# Side-chain swaps in a minibinder for a Salinicola ASCH domain-containing protein

The target, an ASCH domain-containing protein from Salinicola: MTQEQREMFTSYLTTLSERARSDVSQVAVEHFCDNEADANDCAALINDGIKRATCALMQSYRAEGSPLPTPGALTLVLDWSQAPVCIVRTTGVEVSAFDQVPETFAYLEGEGDRTYKSWREAHVLFFEREAQRLGLRFSNDTSLVMEHFEKVFP

The starting 78-residue minibinder: MSEEEEVELLKRAAVEEEEEERGGRRLEALEVTHDEEGKLHFLVIRDPRTGKRKVRVFNEERLREYLREAAERLRRRR

Structure prediction before any mutation:
């Protein structure tokens, strides 16, 4: 954890009541996306309150052995260079088949033109690659973990 | 117990806990740092396969309790 990352996180903690602060026991520290351009774009969209959701294959969680996100979890969002951008808090988690993702979720993901058509086209390509990497098939009934979040700092 | 021994115990215990939660996947404890006043301690755990990091946050009371419990578990394994 760099000094800049610690300073943003401790600044956030000072905005909380003593009770809420004492309950904070962890924070994820990560950038979104898998390349520089997308990571920086995602961080900016989140910081601007435009991107308020993300999704992943359920099988990605299983393959990593990672627990699902839970409401209340904190993430320190980084840009590609590891500079802290903002802090978000998970507000909800749902599991859905890919073809059951509502248009409102595509809008909340905040990417591209925010339409369902654009969202679906991008995510078919992305999830087909992810499933292939995992040795799995991707289809309309493939389960997604859908995570909602809100920016809480600054 | 020395400060260095406490840091190594903290790293070992926290990594073992996280590895158990993740089905035994190998993780790394990187560093323990603190805020300016030394009231909060930060332990960085990294997944070397993904590069993702989780930071465990301890106030002084939780740190003491966690180390006490970890030391007790270590003694029971001997």
């Amino acid at each position: 954890m760099t000094q800049e990352q610690r300073e943003m996180f401790t600044s956030y903690l000072t905005t909380l009541s003593e009770r809420a602060r004492s309950d904070v026991s962890q924070v994820a520290v990560e950038h979104f996306c898998d390349n520089e351009a997308d990571a920086n774009d995602c961080a900016a969209l989140i910081n601007d309150g435009i991107k308020r959701a993300t999704c992943a294959l359920m099988q990605s969680y299983r393959a990593e052995g990672s627990p699902l996100p839970t409401p209340g979890a904190l993430t320190l969002v980084l840009d590609w260079s590891q500079a802290p951008v903002c802090i978000v808090r998970t507000t909800g988690v749902e599991v859905s088949a890919f073809d059951q993702v509502p248009e409102t979720f595509a809008y909340l993901e905040g990417e591209g033109d925010r339409t369902y058509k654009s969202w679906r086209e991008a995510h078919v390509l992305f999830f087909e690659r992810e499933a292939q990497r995992l040795g799995l098939r991707f289809s309309n009934d493939t389960s997604l973990v859908m995570e909602h979040f809100e920016k809480v700092f600054p | 117990m020395s400060e260095e021994e406490e840091v190594e115990l903290l790293k070992r215990a926290a990594v073992e806990e996280e590895e158990e939660e993740r089905g035994g996947r190998r993780l790394e404890a990187l560093e323990v740092t603190h805020d300016e006043e030394g009231k909060l301690h930060f332990l960085v755990i990294r997944d070397p396969r993904t590069g993702k990091r989780k930071v465990r946050v301890f106030n002084e009371e939780r740190l003491r309790e966690y180390l006490r419990e970890a030391a007790e578990r270590l003694r029971r394994r001997r």

The binder's second strand pairs its backbone, at Arg53, Val55 and Val57, with target Val29, Val27 and Ser25. Phe42, on its first strand, lies against target Met1 and the helix bearing target Arg6, Phe9 and Thr10. All structures and outcomes here are model predictions, with no binding measurements behind them.

Each variant is compared with the parent sequence, the best design so far. Residues belong to the binder unless marked as the target's.

## Variant 1: Lys35, Pro46, Tyr53

Problem: What happens with lysine in place of Asp35, proline in place of Arg46 and tyrosine in place of Arg53?

Solution: The predicted loss is large, and the model cannot place the binder reliably. Loop residue Asp35 and first-strand Arg46 contribute little contact, whereas Arg53 hydrogen-bonds to target Val29 and Gln82. Proline may disrupt the strand, though its effect is not isolated.

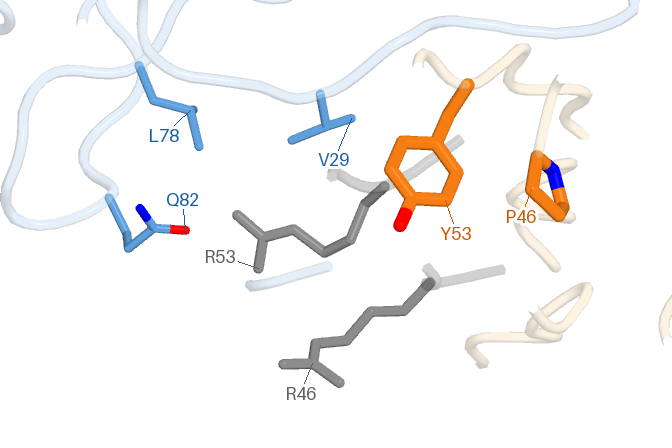
Tyr53 and Pro46 are overlaid on the parent's pose near target Val29, Leu78 and Gln82, with old side chains gray, new ones orange and target residues blue. In every panel, a dashed line is a polar contact in that particular model; the discussion ignores those that don't recur across predictions.

## Variant 2: Arg52, Tyr53, Gln54

Problem: How does the second strand fare with arginine in place of Lys52, tyrosine in place of Arg53 and glutamine in place of Lys54?

Solution: The variant comes out behind in the prediction. Arg52 gains salt bridges to target Glu30 and Glu64, and position 54 shifts its hydrogen bond from target Gln26 to target Val27. Tyr53 loses the backbone pairing with target Val29, which may outweigh those gains.

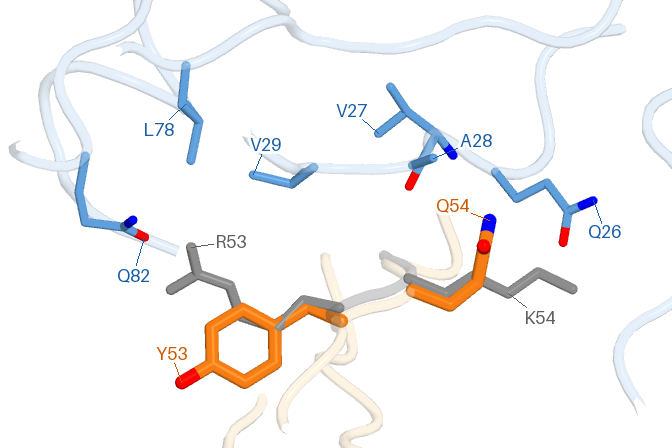
Tyr53 and Gln54 appear with target Gln26 through Val29.

## Variant 3: Tyr22, Val54, Thr57

Problem: What follows from tyrosine in place of Arg22, valine in place of Lys54 and threonine in place of Val57?

Solution: Binding is far less likely, by the model, and no dependable complex emerges. In the parent, first-helix Arg22 only grazes the target, Lys54 hydrogen-bonds to target Gln26, and Val57 rests against target Phe9. Polar threonine may suit that ring poorly, but any of the swaps could contribute.

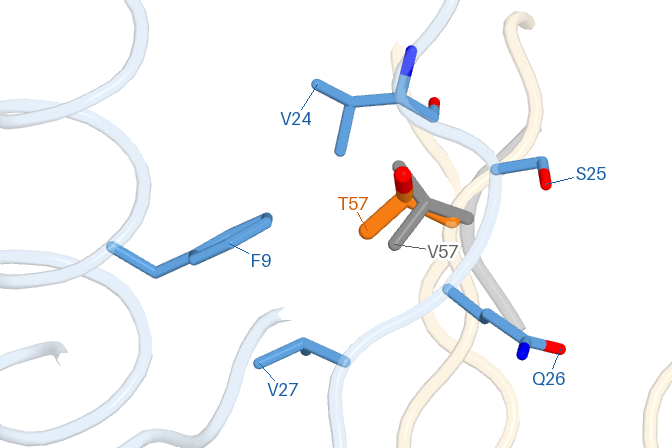
Thr57 is overlaid on the parent's pose beside target Phe9 and Ser25.

## Variant 4: Lys62

Problem: What does lysine in place of Arg62 do?

Solution: Predicted binding is essentially unchanged, so the parent sequence stays. From the second helix, arginine hydrogen-bonds to the backbone of target Ser22 and Val24. Lysine keeps the first bond and the positive charge, which apparently suffices.

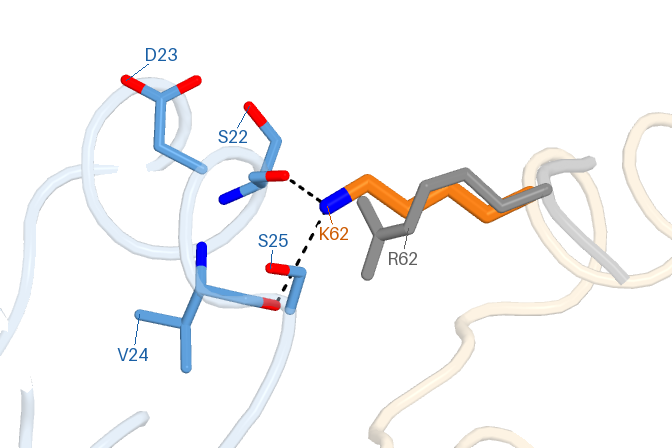
Lys62 is shown with target Ser22 through Ser25.

## Variant 5: Ile57

Problem: How does isoleucine in place of Val57 compare?

Solution: It comes out level in the prediction and is not kept. The larger side chain also reaches target Val27, but Phe42 loses target Phe9 and Arg25 loses a bond to target Ala63, possibly offsetting the gain.

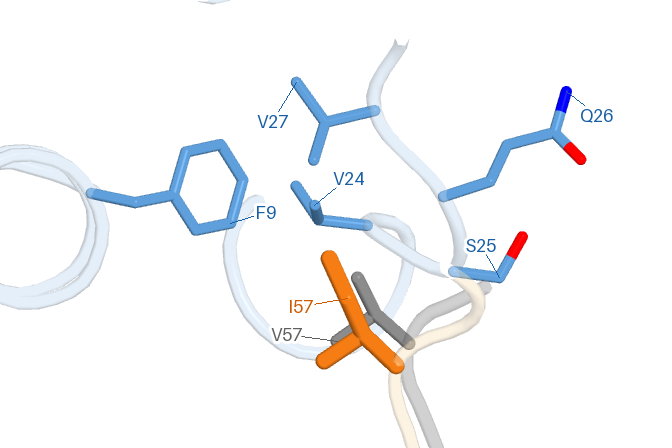
Ile57 appears with target Phe9 and Val24 through Val27.

## Variant 6: Tyr25, Phe40, Leu55

Problem: What comes of tyrosine in place of Arg25, phenylalanine in place of Leu40 and leucine in place of Val55?

Solution: They are predicted to impair binding severely, leaving the binder's position uncertain. In the parent's loops, Arg25 bonds to the backbone of target Ala63 and Glu64, while Leu40 makes only marginal contact. Leucine favors strands less than valine and may disturb pairing with target Val27, though the blame cannot be divided.

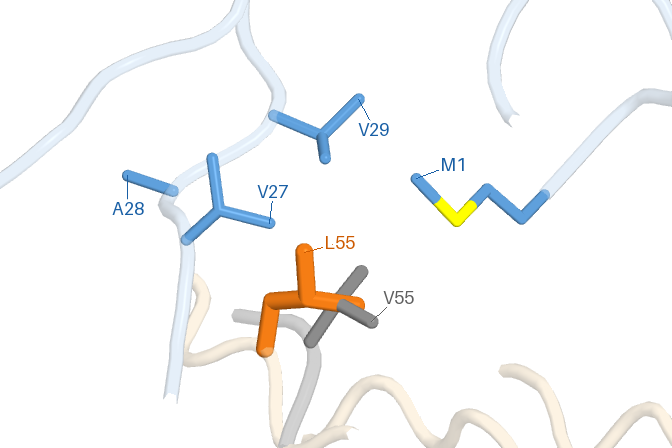
Leu55 is overlaid on the parent's pose near target Met1, Val27 and Val29.

## Variant 7: Glu53

Problem: What is the effect of glutamate in place of Arg53?

Solution: It brings a predicted gain, and Glu53 enters the parent sequence. Backbone pairing with target Val29 survives while the hydrogen bond to target Gln82 disappears, suggesting that bond is dispensable. A shorter, negative side chain may suit this spot, but the contacts do not show why.

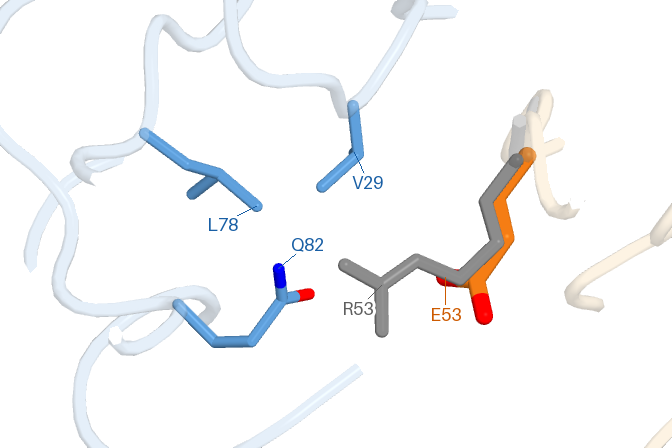
Glu53 is drawn with target Val29, Leu78 and Gln82.

## Variant 8: Glu33, Gln34, Ile56

Problem: What happens with glutamate in place of Thr33, glutamine in place of His34 and isoleucine in place of Arg56?

Solution: This variant is less likely to bind, by the model. Loop residue Glu33 trades simple contact with target Arg6 for a salt bridge and bonds to target Met1, while positions 34 and 56 remain peripheral. However, Val44, Val55 and Val57 each lose some packing, which the new polar contacts may not repay.

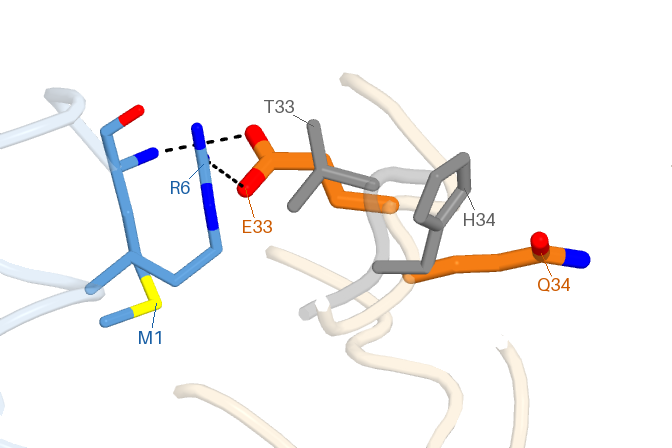
Glu33 and Gln34 appear with target Met1 and Arg6.

## Variant 9: Glu33, Gln34, Phe55

Problem: What about glutamate in place of Thr33, glutamine in place of His34 and phenylalanine in place of Val55?

Solution: A large predicted loss results, with no trustworthy binding arrangement. Val55 fits against target Met1, Val27 and Val29. The same loop swaps do less harm in variant 8, so an aromatic ring is probably too bulky here.

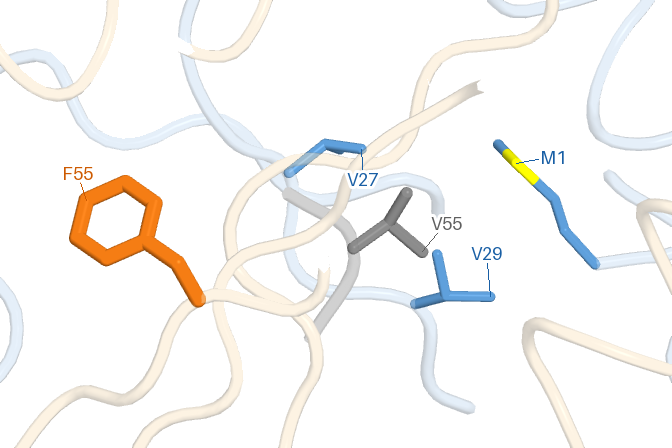
Phe55 is overlaid on the parent's pose beside target Met1, Val27 and Val29.

## Variant 10: Leu59

Problem: How does the binder fare with leucine in place of Asn59?

Solution: It falls far behind in the prediction. This loop position goes from brushing target Ser22 to resting against it, and Leu40 gains target Leu13. Meanwhile Phe42 loses target Thr10 and Arg62 its bond to target Val24. These modest shifts do not explain so large a drop.

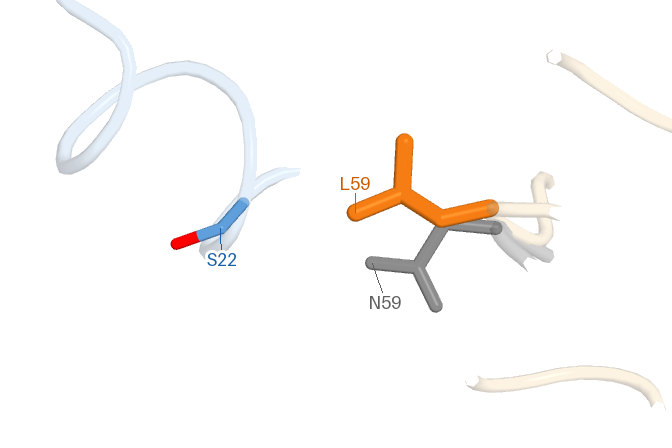
Leu59 is shown with target Ser22.

## Variant 11: Tyr62

Problem: What does tyrosine in place of Arg62 do?

Solution: The swap is predicted to impair binding greatly. Both hydrogen bonds, to target Ser22 and Val24, vanish, and tyrosine finds no lasting contact. Its rigid ring probably cannot reach the backbone carbonyls as flexible arginine or lysine can.

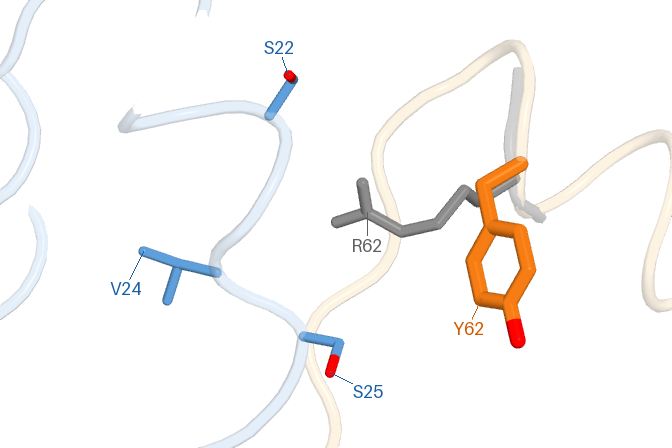
Tyr62 appears with target Ser22, Val24 and Ser25.

## Variant 12: Gly44, Phe56, Ile57

Problem: What follows from glycine in place of Val44, phenylalanine in place of Arg56 and isoleucine in place of Val57?

Solution: The variant comes out ahead in the prediction, and all three swaps join the parent sequence. Phe56 lies against target Gln26, which arginine only skims, and Ile57 keeps valine's contacts. On the first strand, Gly44 and Phe42 lose target Met1. Elsewhere, Thr33 gains a hydrogen bond to target Arg6 and Lys52 a salt bridge to target Glu30. The interface may be resettling, and no single swap can take the credit.

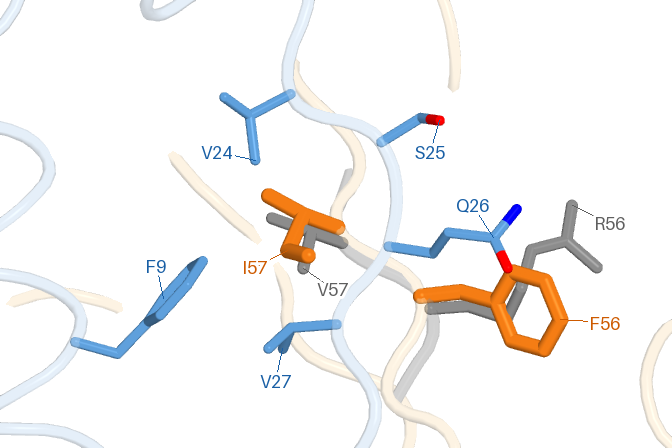
Ile57 and Phe56 are drawn with target Phe9 and Val24 through Val27.

## Variant 13: Val57

Problem: How does valine in place of Ile57 compare?

Solution: Predicted binding holds steady, and Ile57 stays. Valine keeps the contact with target Phe9 and the pairing with target Ser25, although positions 56 and 57 slip off target Gln26. As in variant 5, either branched hydrophobic residue seems adequate.

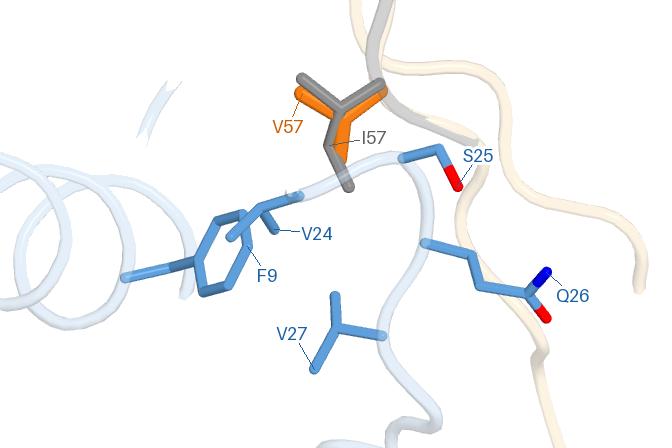
Val57 appears with target Phe9, Ser25 and Gln26.

## Variant 14: Tyr54

Problem: What is the effect of tyrosine in place of Lys54?

Solution: The prediction hardly moves, and Lys54 remains. Neither side chain engages the target much in this parent, which may explain the tolerance. Phe56 loses target Gln26, while Gly23 and Arg25 gain bonds to target Gly65 and Glu64.

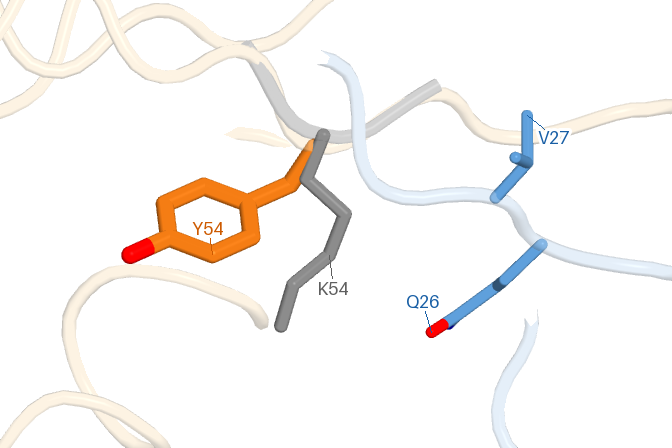
Tyr54 is shown with target Gln26 and Val27.

## Variant 15: Val44, Val57, Gln62

Problem: What comes of valine in place of Gly44, valine in place of Ile57 and glutamine in place of Arg62?

Solution: Together they give a large predicted loss. Val44 scarcely reaches target Met1, Gln62 bonds to target Ser22 alone, and the bonds from Thr33 to target Arg6 and Lys52 to target Glu30 disappear. Val57 is neutral by itself. Since Lys62 manages with one bond, losing the positive charge may matter, though Val44 could share responsibility.

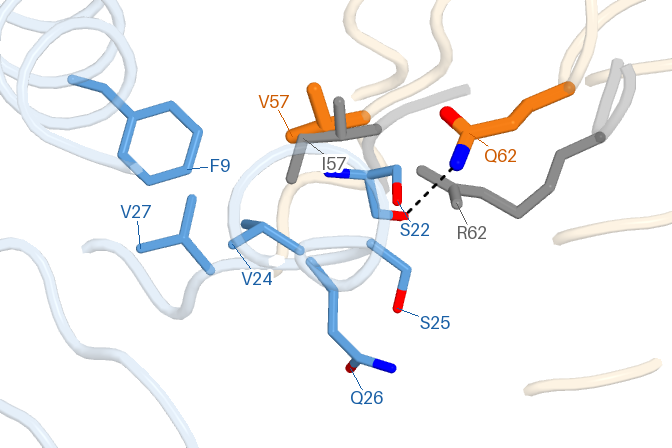
Val57 and Gln62 appear with target Phe9, Ser22 and Val24.

## Variant 16: Ile55

Problem: What does isoleucine in place of Val55 do?

Solution: It comes out behind in the prediction, so Val55 stays. Isoleucine keeps valine's contacts with target Met1 and Val27 and adds target Val29. The contacts offer no clear cause, though the extra methyl group may crowd the paired strands.

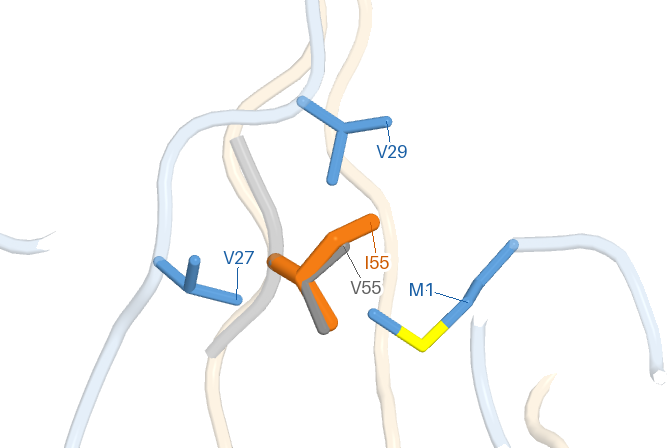
Ile55 is drawn with target Met1, Val27 and Val29.

## What the target wants from a binder

The best design overall is variant 12: MSEEEEVELLKRAAVEEEEEERGGRRLEALEVTHDEEGKLHFLGIRDPRTGKEKVFIFNEERLREYLREAAERLRRRR

Carrying Gly44, Glu53, Phe56 and Ile57, it comes out far ahead of the start in the prediction, with a confidently modelled interface.

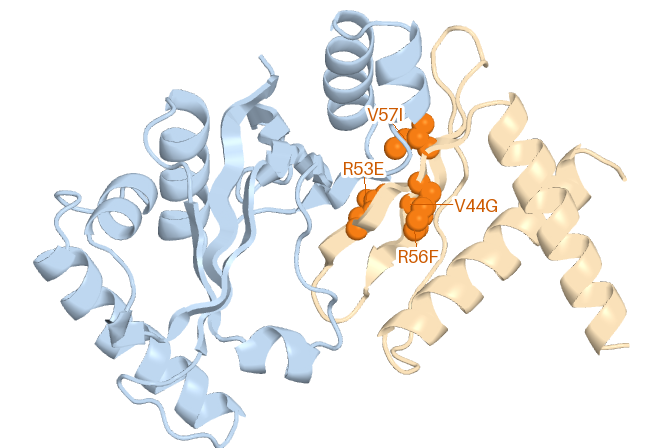
The final complex shows the target in pale blue, the binder in pale orange and side chains that differ from the start as orange spheres.

The predictions favor a strand whose positions 53, 55 and 57 pair with target Val29, Val27 and Ser25. They prefer glutamate at 53, compact valine at 55, and valine or isoleucine at 57 against target Phe9. At 62 they favor a long, positive side chain that reaches the target backbone around Ser22.

Around this core, Phe42, never varied, covers the target helix, while Thr33 bonds to target Arg6 and Lys52 pairs with target Glu30 and Glu64. Gly44 and Phe56 are supported only in combination with Ile57.

The model argues against larger residues at 55, leucine at 59 and tyrosine at 62. Less certainly, it disfavors proline in the first strand and new salt bridges that come at the expense of strand pairing or packing.